Target, an HD domain-containing protein from Bacteroidota: MQLDDAGNFIIQRLKTELPGHLVYHNADHAKDVYDAAKHIAEAQGIAGEELTLLLTAAYYHDSGFLIKAEGHEEESCRIARETLPYYGYTRDEIAKICGMILATRLPQSPQNLLEEILADADLDNLGRDDFFIISERLFLESLYLGKAATKDEWNGQQINFMENHRYFTKSAINLRQAKKDANLGRIKVQV

Starting binder, a nanobody (VHH) numbered sequentially rather than by an antibody scheme: EVQLVESGGGLVQAGGSLRLFCAASGFTVSSYLMAWLRQAPGKRREWVALIIKGGDTDYADSVKDRFTISRDNAKNTVSLQMNSLKPEDTAIYFCARVSSGEKPLWGQGTQVTVSS

Backbone model:
């Protein structure tokens, strides 16, 4: 498995081929999820081939945005099946990566530890100091896509989303739950 | 009957200190996220500080390292210690309870005036 080569390939495609209005679902988000997945995985004792599968899934999980926003998780799996064999990934390895990518679909329903880690990593930002900076990028993207019209609608959507979200891994809960609660509270008192 | 009542406001010189209190009735403060907000004349209400159920705290940048939120579970109160006060801290200060799936519960507020 040639993680660095596969990662460089897909990150370069995201940088050069994504629409400019995707100010959140882009190469920077893929790298952010990669870093979060690595931190959570190491805290969970994940190493070796499992870590390589997980980090590959992190790089690829939003690659379906190259094709379409709605249903992008299935398109991400298609891109993984088409491209990862050239980087030395087996059919069984790619199937595990696709399981993890599909676990990022909302509402999240991971079925094993690696899927839980990627699901938590995809929403790591909910429990971070940079939450409001990142949320503003997603709001601007949502305005462009017609998913929100006002800040009040956006705040209502974020409250509902964050109230229905949960972290799955003990490591993500320990690292992020307290700050997620604080961030949610800040939104609720500002509306 | 669920209520929040703020107290401890008043007039203070710049550089001085003041401690605000929020007394809760009808619920236990440690079971909720509790927050302080403030509203200066002609301004929007702005977030100041919060304390979550587990006891972790967070602060607006403008008050960080000067203000401290804490709670007293025995007295069922939340407090805001305000140090190194500035004229721009002049506002009505509100206590809020935040809960899942509901609008925040607000108190009536207490006036803080910081003279130069």

The site was a helical surface comprising the target's Glu163 and a stretch from Ala178 to Gln190. The binder's CDR2 loop lay against the Ala178 end of that stretch, its framework residues Leu37, Trp47 and Trp106 covered target Arg186 and Val189, and its CDR3 loop reached Glu163 and Lys188.

All structures and binding outcomes described here were computed, not measured. Each variant carried one substitution and was compared with the template, the best design up to that point.

## Variant 1: S100K

Ser100, in the binder's CDR3, only grazed the target's Glu163 and Lys188. With lysine in its place, the modelled interaction became much stronger. Lys100 lay against Glu163 and hydrogen-bonded to its backbone, while binder Glu102 gained a backbone hydrogen bond to target Lys188. The longer side chain probably spanned a gap that serine could not, helping to seat the loop. S100K was carried into the template.

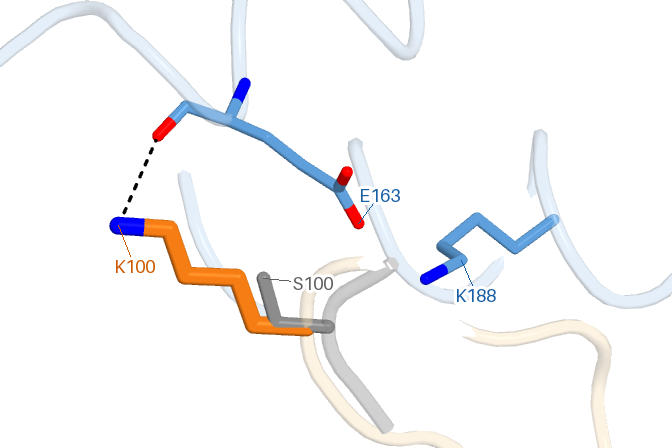
The S100K substitution beside target Glu163 and Lys188, with the old side chain in gray, the new one in orange and target residues in blue. Only one of the repeated predictions is pictured each time, with dashes for its possible hydrogen bonds; the text goes by what most predictions agree on, which may be fewer bonds.

## Variant 2: I52T

In CDR2, Ile52 rested on the target's Ala178, Asp181 and Ala182. Its replacement by threonine was disfavored by the calculation. Thr52 touched only Ala182. Threonine is branched like isoleucine but carries a hydroxyl, which was probably a poor match for the methyl groups of the two alanines. The template kept Ile52.

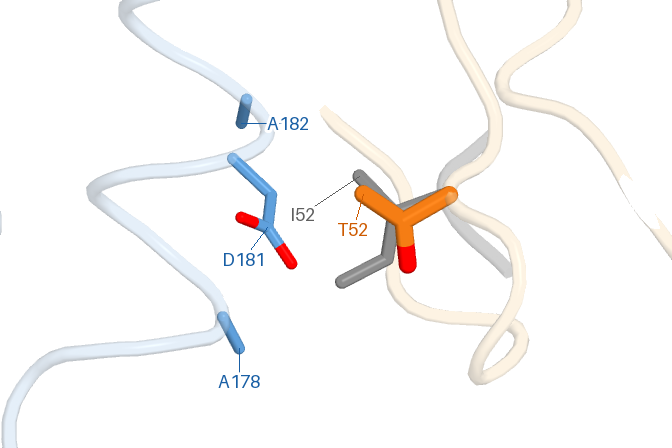
I52T with target Ala178, Asp181 and Ala182.

## Variant 3: L33Y

Leu33 of CDR1 sat over the target's Gly185. Changing it to tyrosine gave a far poorer predicted binder. The complex could not be modelled with confidence, so no new contacts could be assigned. Glycine lets a partner approach the helix backbone closely, and a rigid ring may have been too bulky for that space. Leu33 stayed.

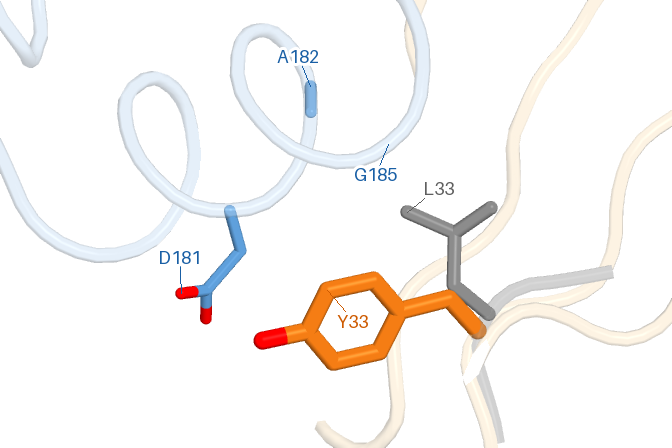
L33Y with target Asp181, Ala182 and Gly185.

## Variant 4: S99N

The binder's Ser99, in CDR3, formed a backbone hydrogen bond with target Lys188. Asparagine here left the modelled interaction essentially unchanged. Asn99 made the same bond, suggesting that the main chain mattered more than the choice between two small polar side chains. The template retained serine.

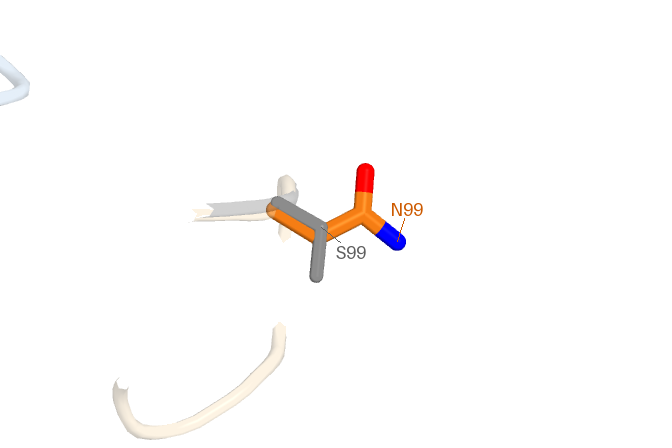
S99N, with no target residue near enough to be drawn.

## Variant 5: G101D

Further along CDR3, Gly101 made a backbone hydrogen bond to the target's Glu163. Substitution with aspartate was computed to be highly unfavorable. The bond survived, but the new carboxylate lay near that of Glu163. The binder also lost the hydrogen bonds from Lys100 to Glu163 and from Glu102 to Lys188, along with a contact between its Trp47 and target Val189. Charge repulsion probably compounded the cost of adding a side chain here. Gly101 was kept.

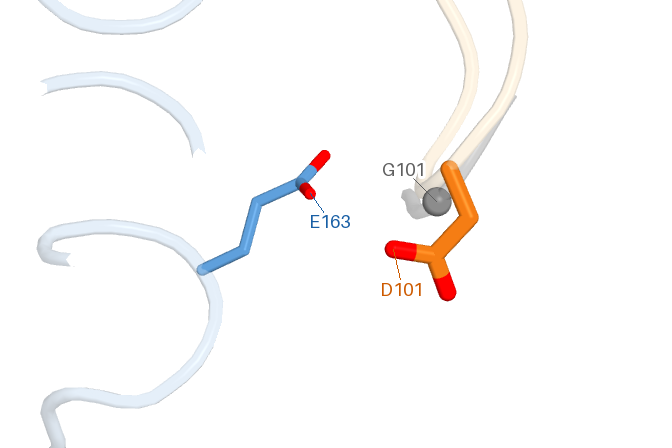
G101D with target Glu163.

## Variant 6: G101V

The same glycine, with its backbone bond to target Glu163, was changed to valine. The modelled interaction became much weaker, and no reliable binding geometry emerged. Because valine is uncharged, repulsion could not account for both this result and that of aspartate. The loop may have needed glycine's small size or its freedom to adopt unusual backbone angles, and the template was left as it was.

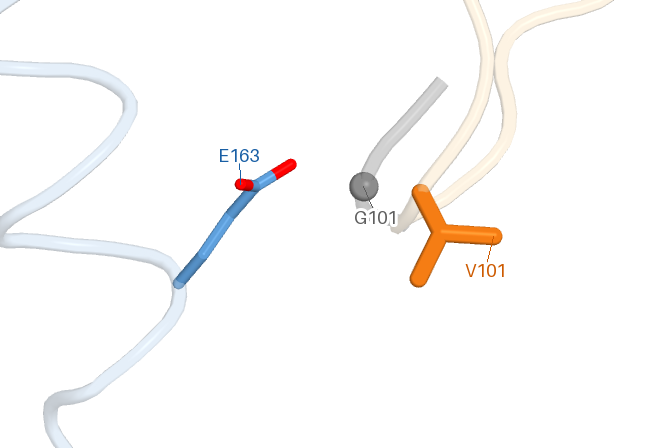
G101V with target Glu163.

## Variant 7: L33H

Histidine was introduced in place of the binder's Leu33, which covered target Gly185. The calculation strongly disfavored this variant. As with tyrosine, the placement of the binder was uncertain. Both residues put a flat ring with polar atoms where an aliphatic side chain had been, so either shape or polarity could have been responsible. Leucine was again retained.

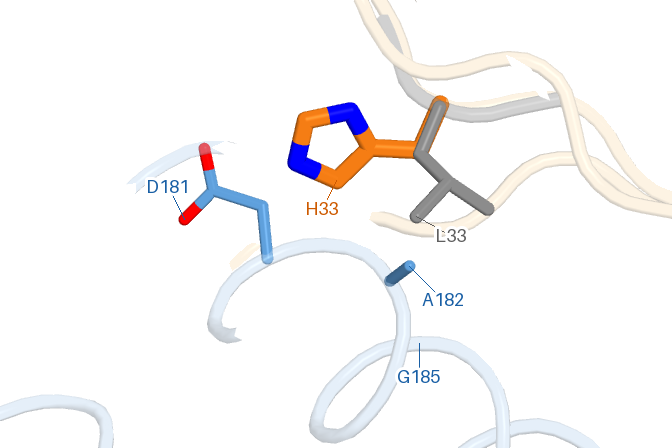
L33H with target Asp181, Ala182 and Gly185.

## Variant 8: V98L

Val98, near the start of CDR3, leaned on the target's Lys188. Leucine at this position made a much poorer predicted binder, with no dependable model of the complex. Although both residues are hydrophobic, leucine is longer and branches farther from the backbone, and it may have crowded the helix or displaced the loop. Val98 remained.

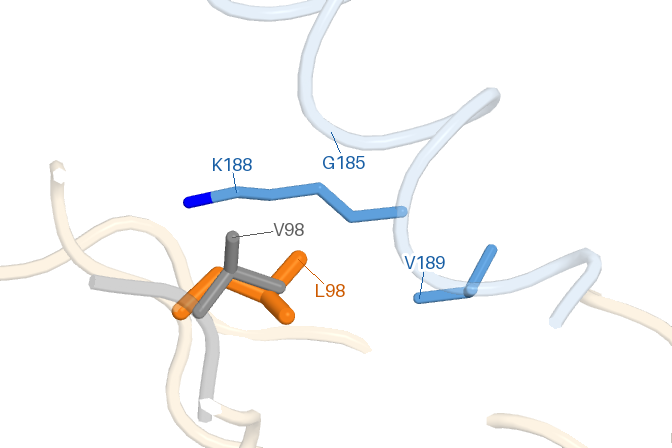
V98L with target Gly185, Lys188 and Val189.

## Variant 9: G101N

Asparagine was substituted for the binder's Gly101, the backbone partner of target Glu163. The modelled interaction weakened, though less than with aspartate or valine. Asn101 preserved the hydrogen bond, so the contacts alone did not explain the decline. Asparagine is neutral and tolerates some glycine-like backbone angles, which may have made it a partial substitute. The template kept glycine.

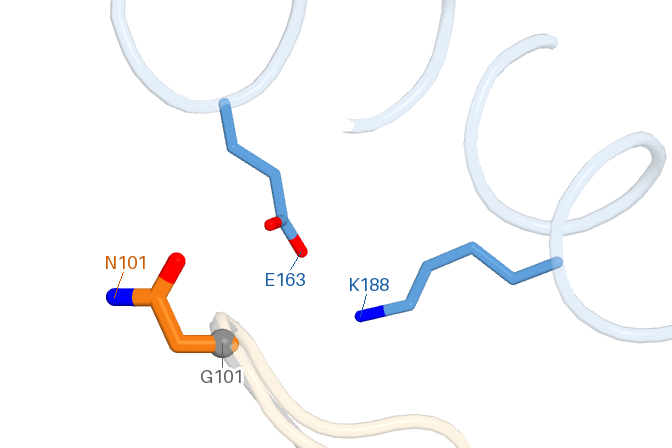
G101N with target Glu163 and Lys188.

## Variant 10: I52M

The binder's Ile52, in contact with target Ala178, Asp181 and Ala182, was exchanged for methionine. This substitution was computed to be very unfavorable. Met52 reached both alanines but not Asp181, and binder Leu33 and Trp47 lost touch with target Gly185 and Val189, respectively. The long, unbranched chain may have shifted the binder on the helix, so hydrophobicity alone seemed insufficient. It was not adopted.

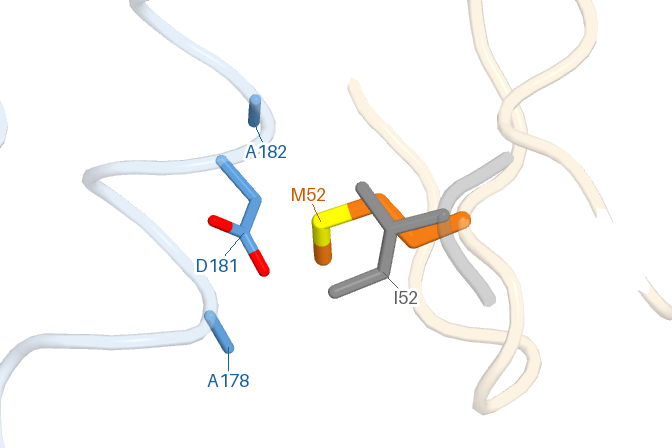
I52M with target Ala178, Asp181 and Ala182.

## Variant 11: D58L

Asp58 of CDR2 formed a salt bridge with the target's Lys179. When it became leucine, the modelled interaction was far weaker. Leu58 made only glancing contact with target Lys179, Ala182 and Arg186, apparently giving up the charge pair without supplying useful packing in return. Asp58 stayed in the template.

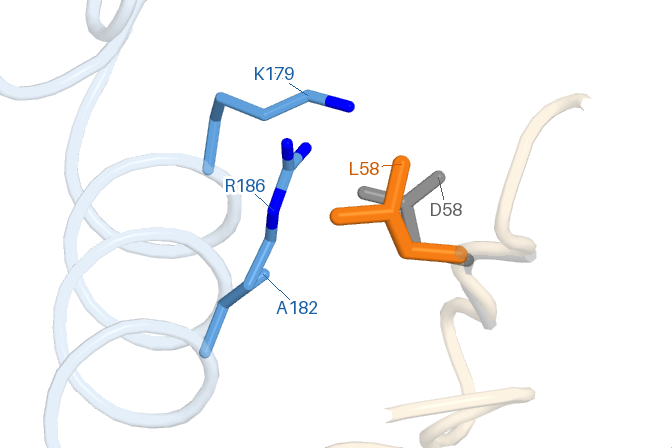
D58L with target Lys179, Ala182 and Arg186.

## Variant 12: D58F

Phenylalanine next replaced the binder's Asp58, the salt-bridge partner of target Lys179. The calculation favored this variant. Phe58 lay across target Ala178, Lys179 and Ala182, although binder Trp47 lost its contact with Val189. A broad ring can cover alanine methyls and the hydrocarbon part of a lysine together, and this packing, which leucine had not achieved, probably outweighed the lost salt bridge. D58F joined S100K in the template.

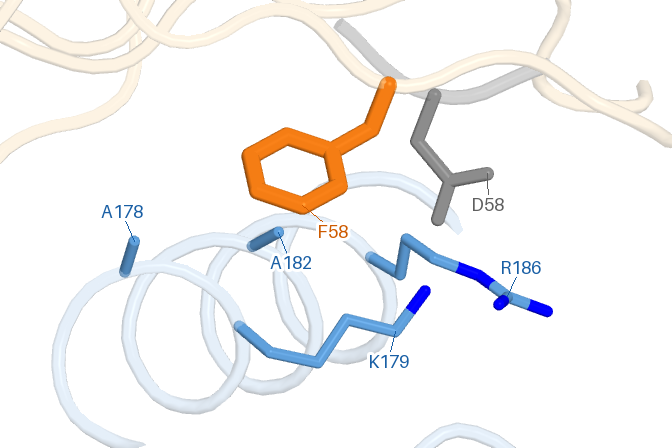
D58F with target Ala178, Lys179, Ala182 and Arg186.

## Variant 13: I52V

With Phe58 now present, the binder's Ile52, which had contacted target Ala178, Asp181 and Ala182, was shortened to valine. The result was a better predicted binder. Val52 touched only Asp181 and Ala182, so added contact did not explain the gain. Valine kept the branching that methionine lacked, without threonine's hydroxyl, and may have fitted more easily now that Phe58 covered Ala178. It was not tested without Phe58. I52V was carried forward.

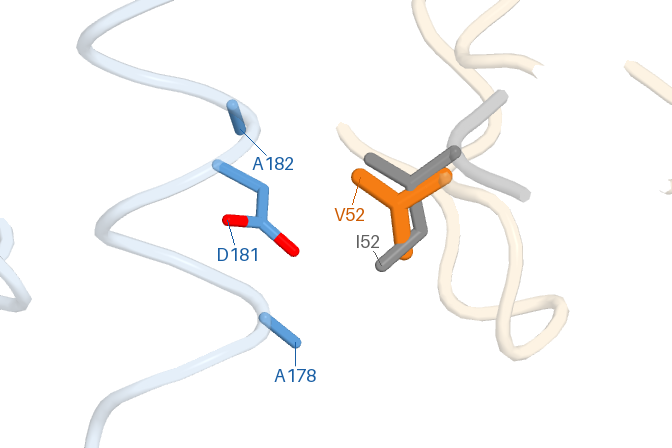
I52V with target Ala178, Asp181 and Ala182.

## Variant 14: D56N

Asp56, also in CDR2, rested against the target's Ala178. Its conversion to asparagine was computed to be about neutral. Asn56 kept the same contact, suggesting that the negative charge mattered little there. The template retained aspartate.

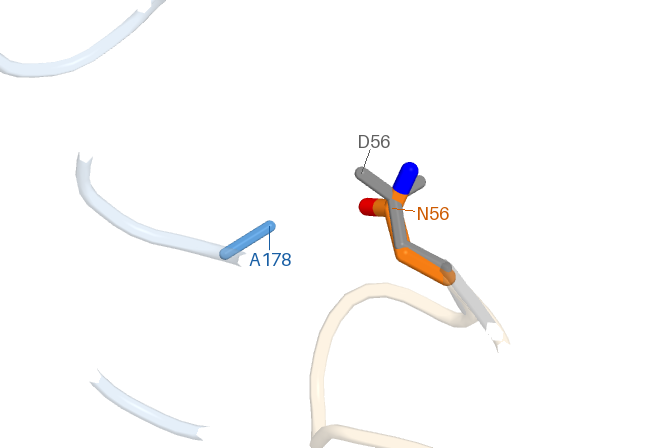
D56N with target Ala178.

## Variant 15: G101P

Proline was placed at the binder's position 101, where glycine hydrogen-bonded to target Glu163 through the backbone. The calculation heavily disfavored it. Pro101 held no persistent contact with the target, and the bond from binder Glu102 to target Lys188 disappeared. Proline has no amide hydrogen to donate and restricts the main chain, and either property could have disrupted the loop. Gly101 was retained.

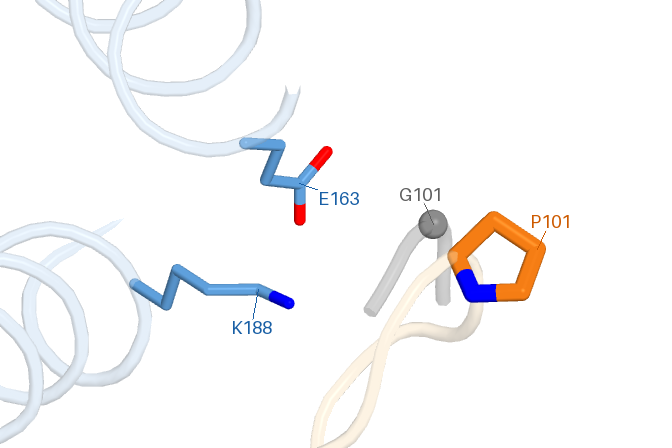
G101P with target Glu163 and Lys188.

## The final design

The best design combined S100K, D58F and I52V. It was a far better predicted binder than the starting nanobody, and its interface was modelled with confidence.

Final sequence: EVQLVESGGGLVQAGGSLRLFCAASGFTVSSYLMAWLRQAPGKRREWVALIVKGGDTFYADSVKDRFTISRDNAKNTVSLQMNSLKPEDTAIYFCARVSKGEKPLWGQGTQVTVSS

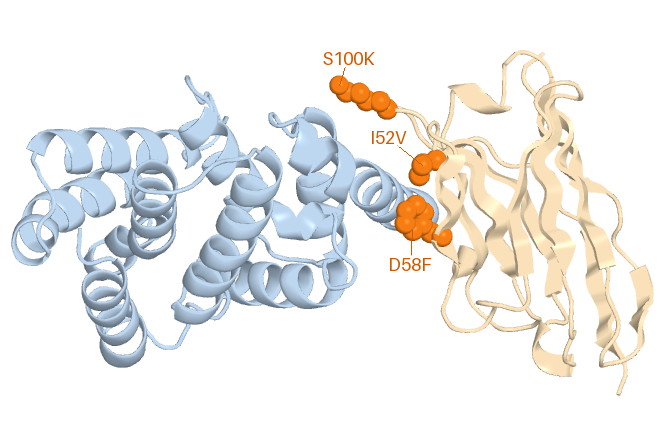
The whole final complex, with the target in pale blue, the binder in pale orange and the side chains that differ from the start as orange spheres.

Around the target's Ala178 to Ala182, the predictions favored closely fitted nonpolar side chains. Binder position 58 did best with an aromatic ring, and position 52 with a compact, branched valine. Leucine at 58 and threonine or methionine at 52 were disfavored.

At target Glu163 and Lys188, the predictions favored a CDR3 held by backbone hydrogen bonds from residues 99 to 102, with a long lysine at 100 and glycine at 101. Every replacement tried for that glycine lowered predicted binding. Positions 56 and 99, by contrast, each accepted asparagine.

Between these regions, the calculations favored keeping Val98 rather than a larger leucine, and Leu33 rather than a ring, although Leu33 was not among the final contacts. Binder Trp47 and Leu50 on target Arg186, and binder Leu37, Pro104 and Trp106 on target Val189, completed the modelled interface, but alternatives to them were not tested.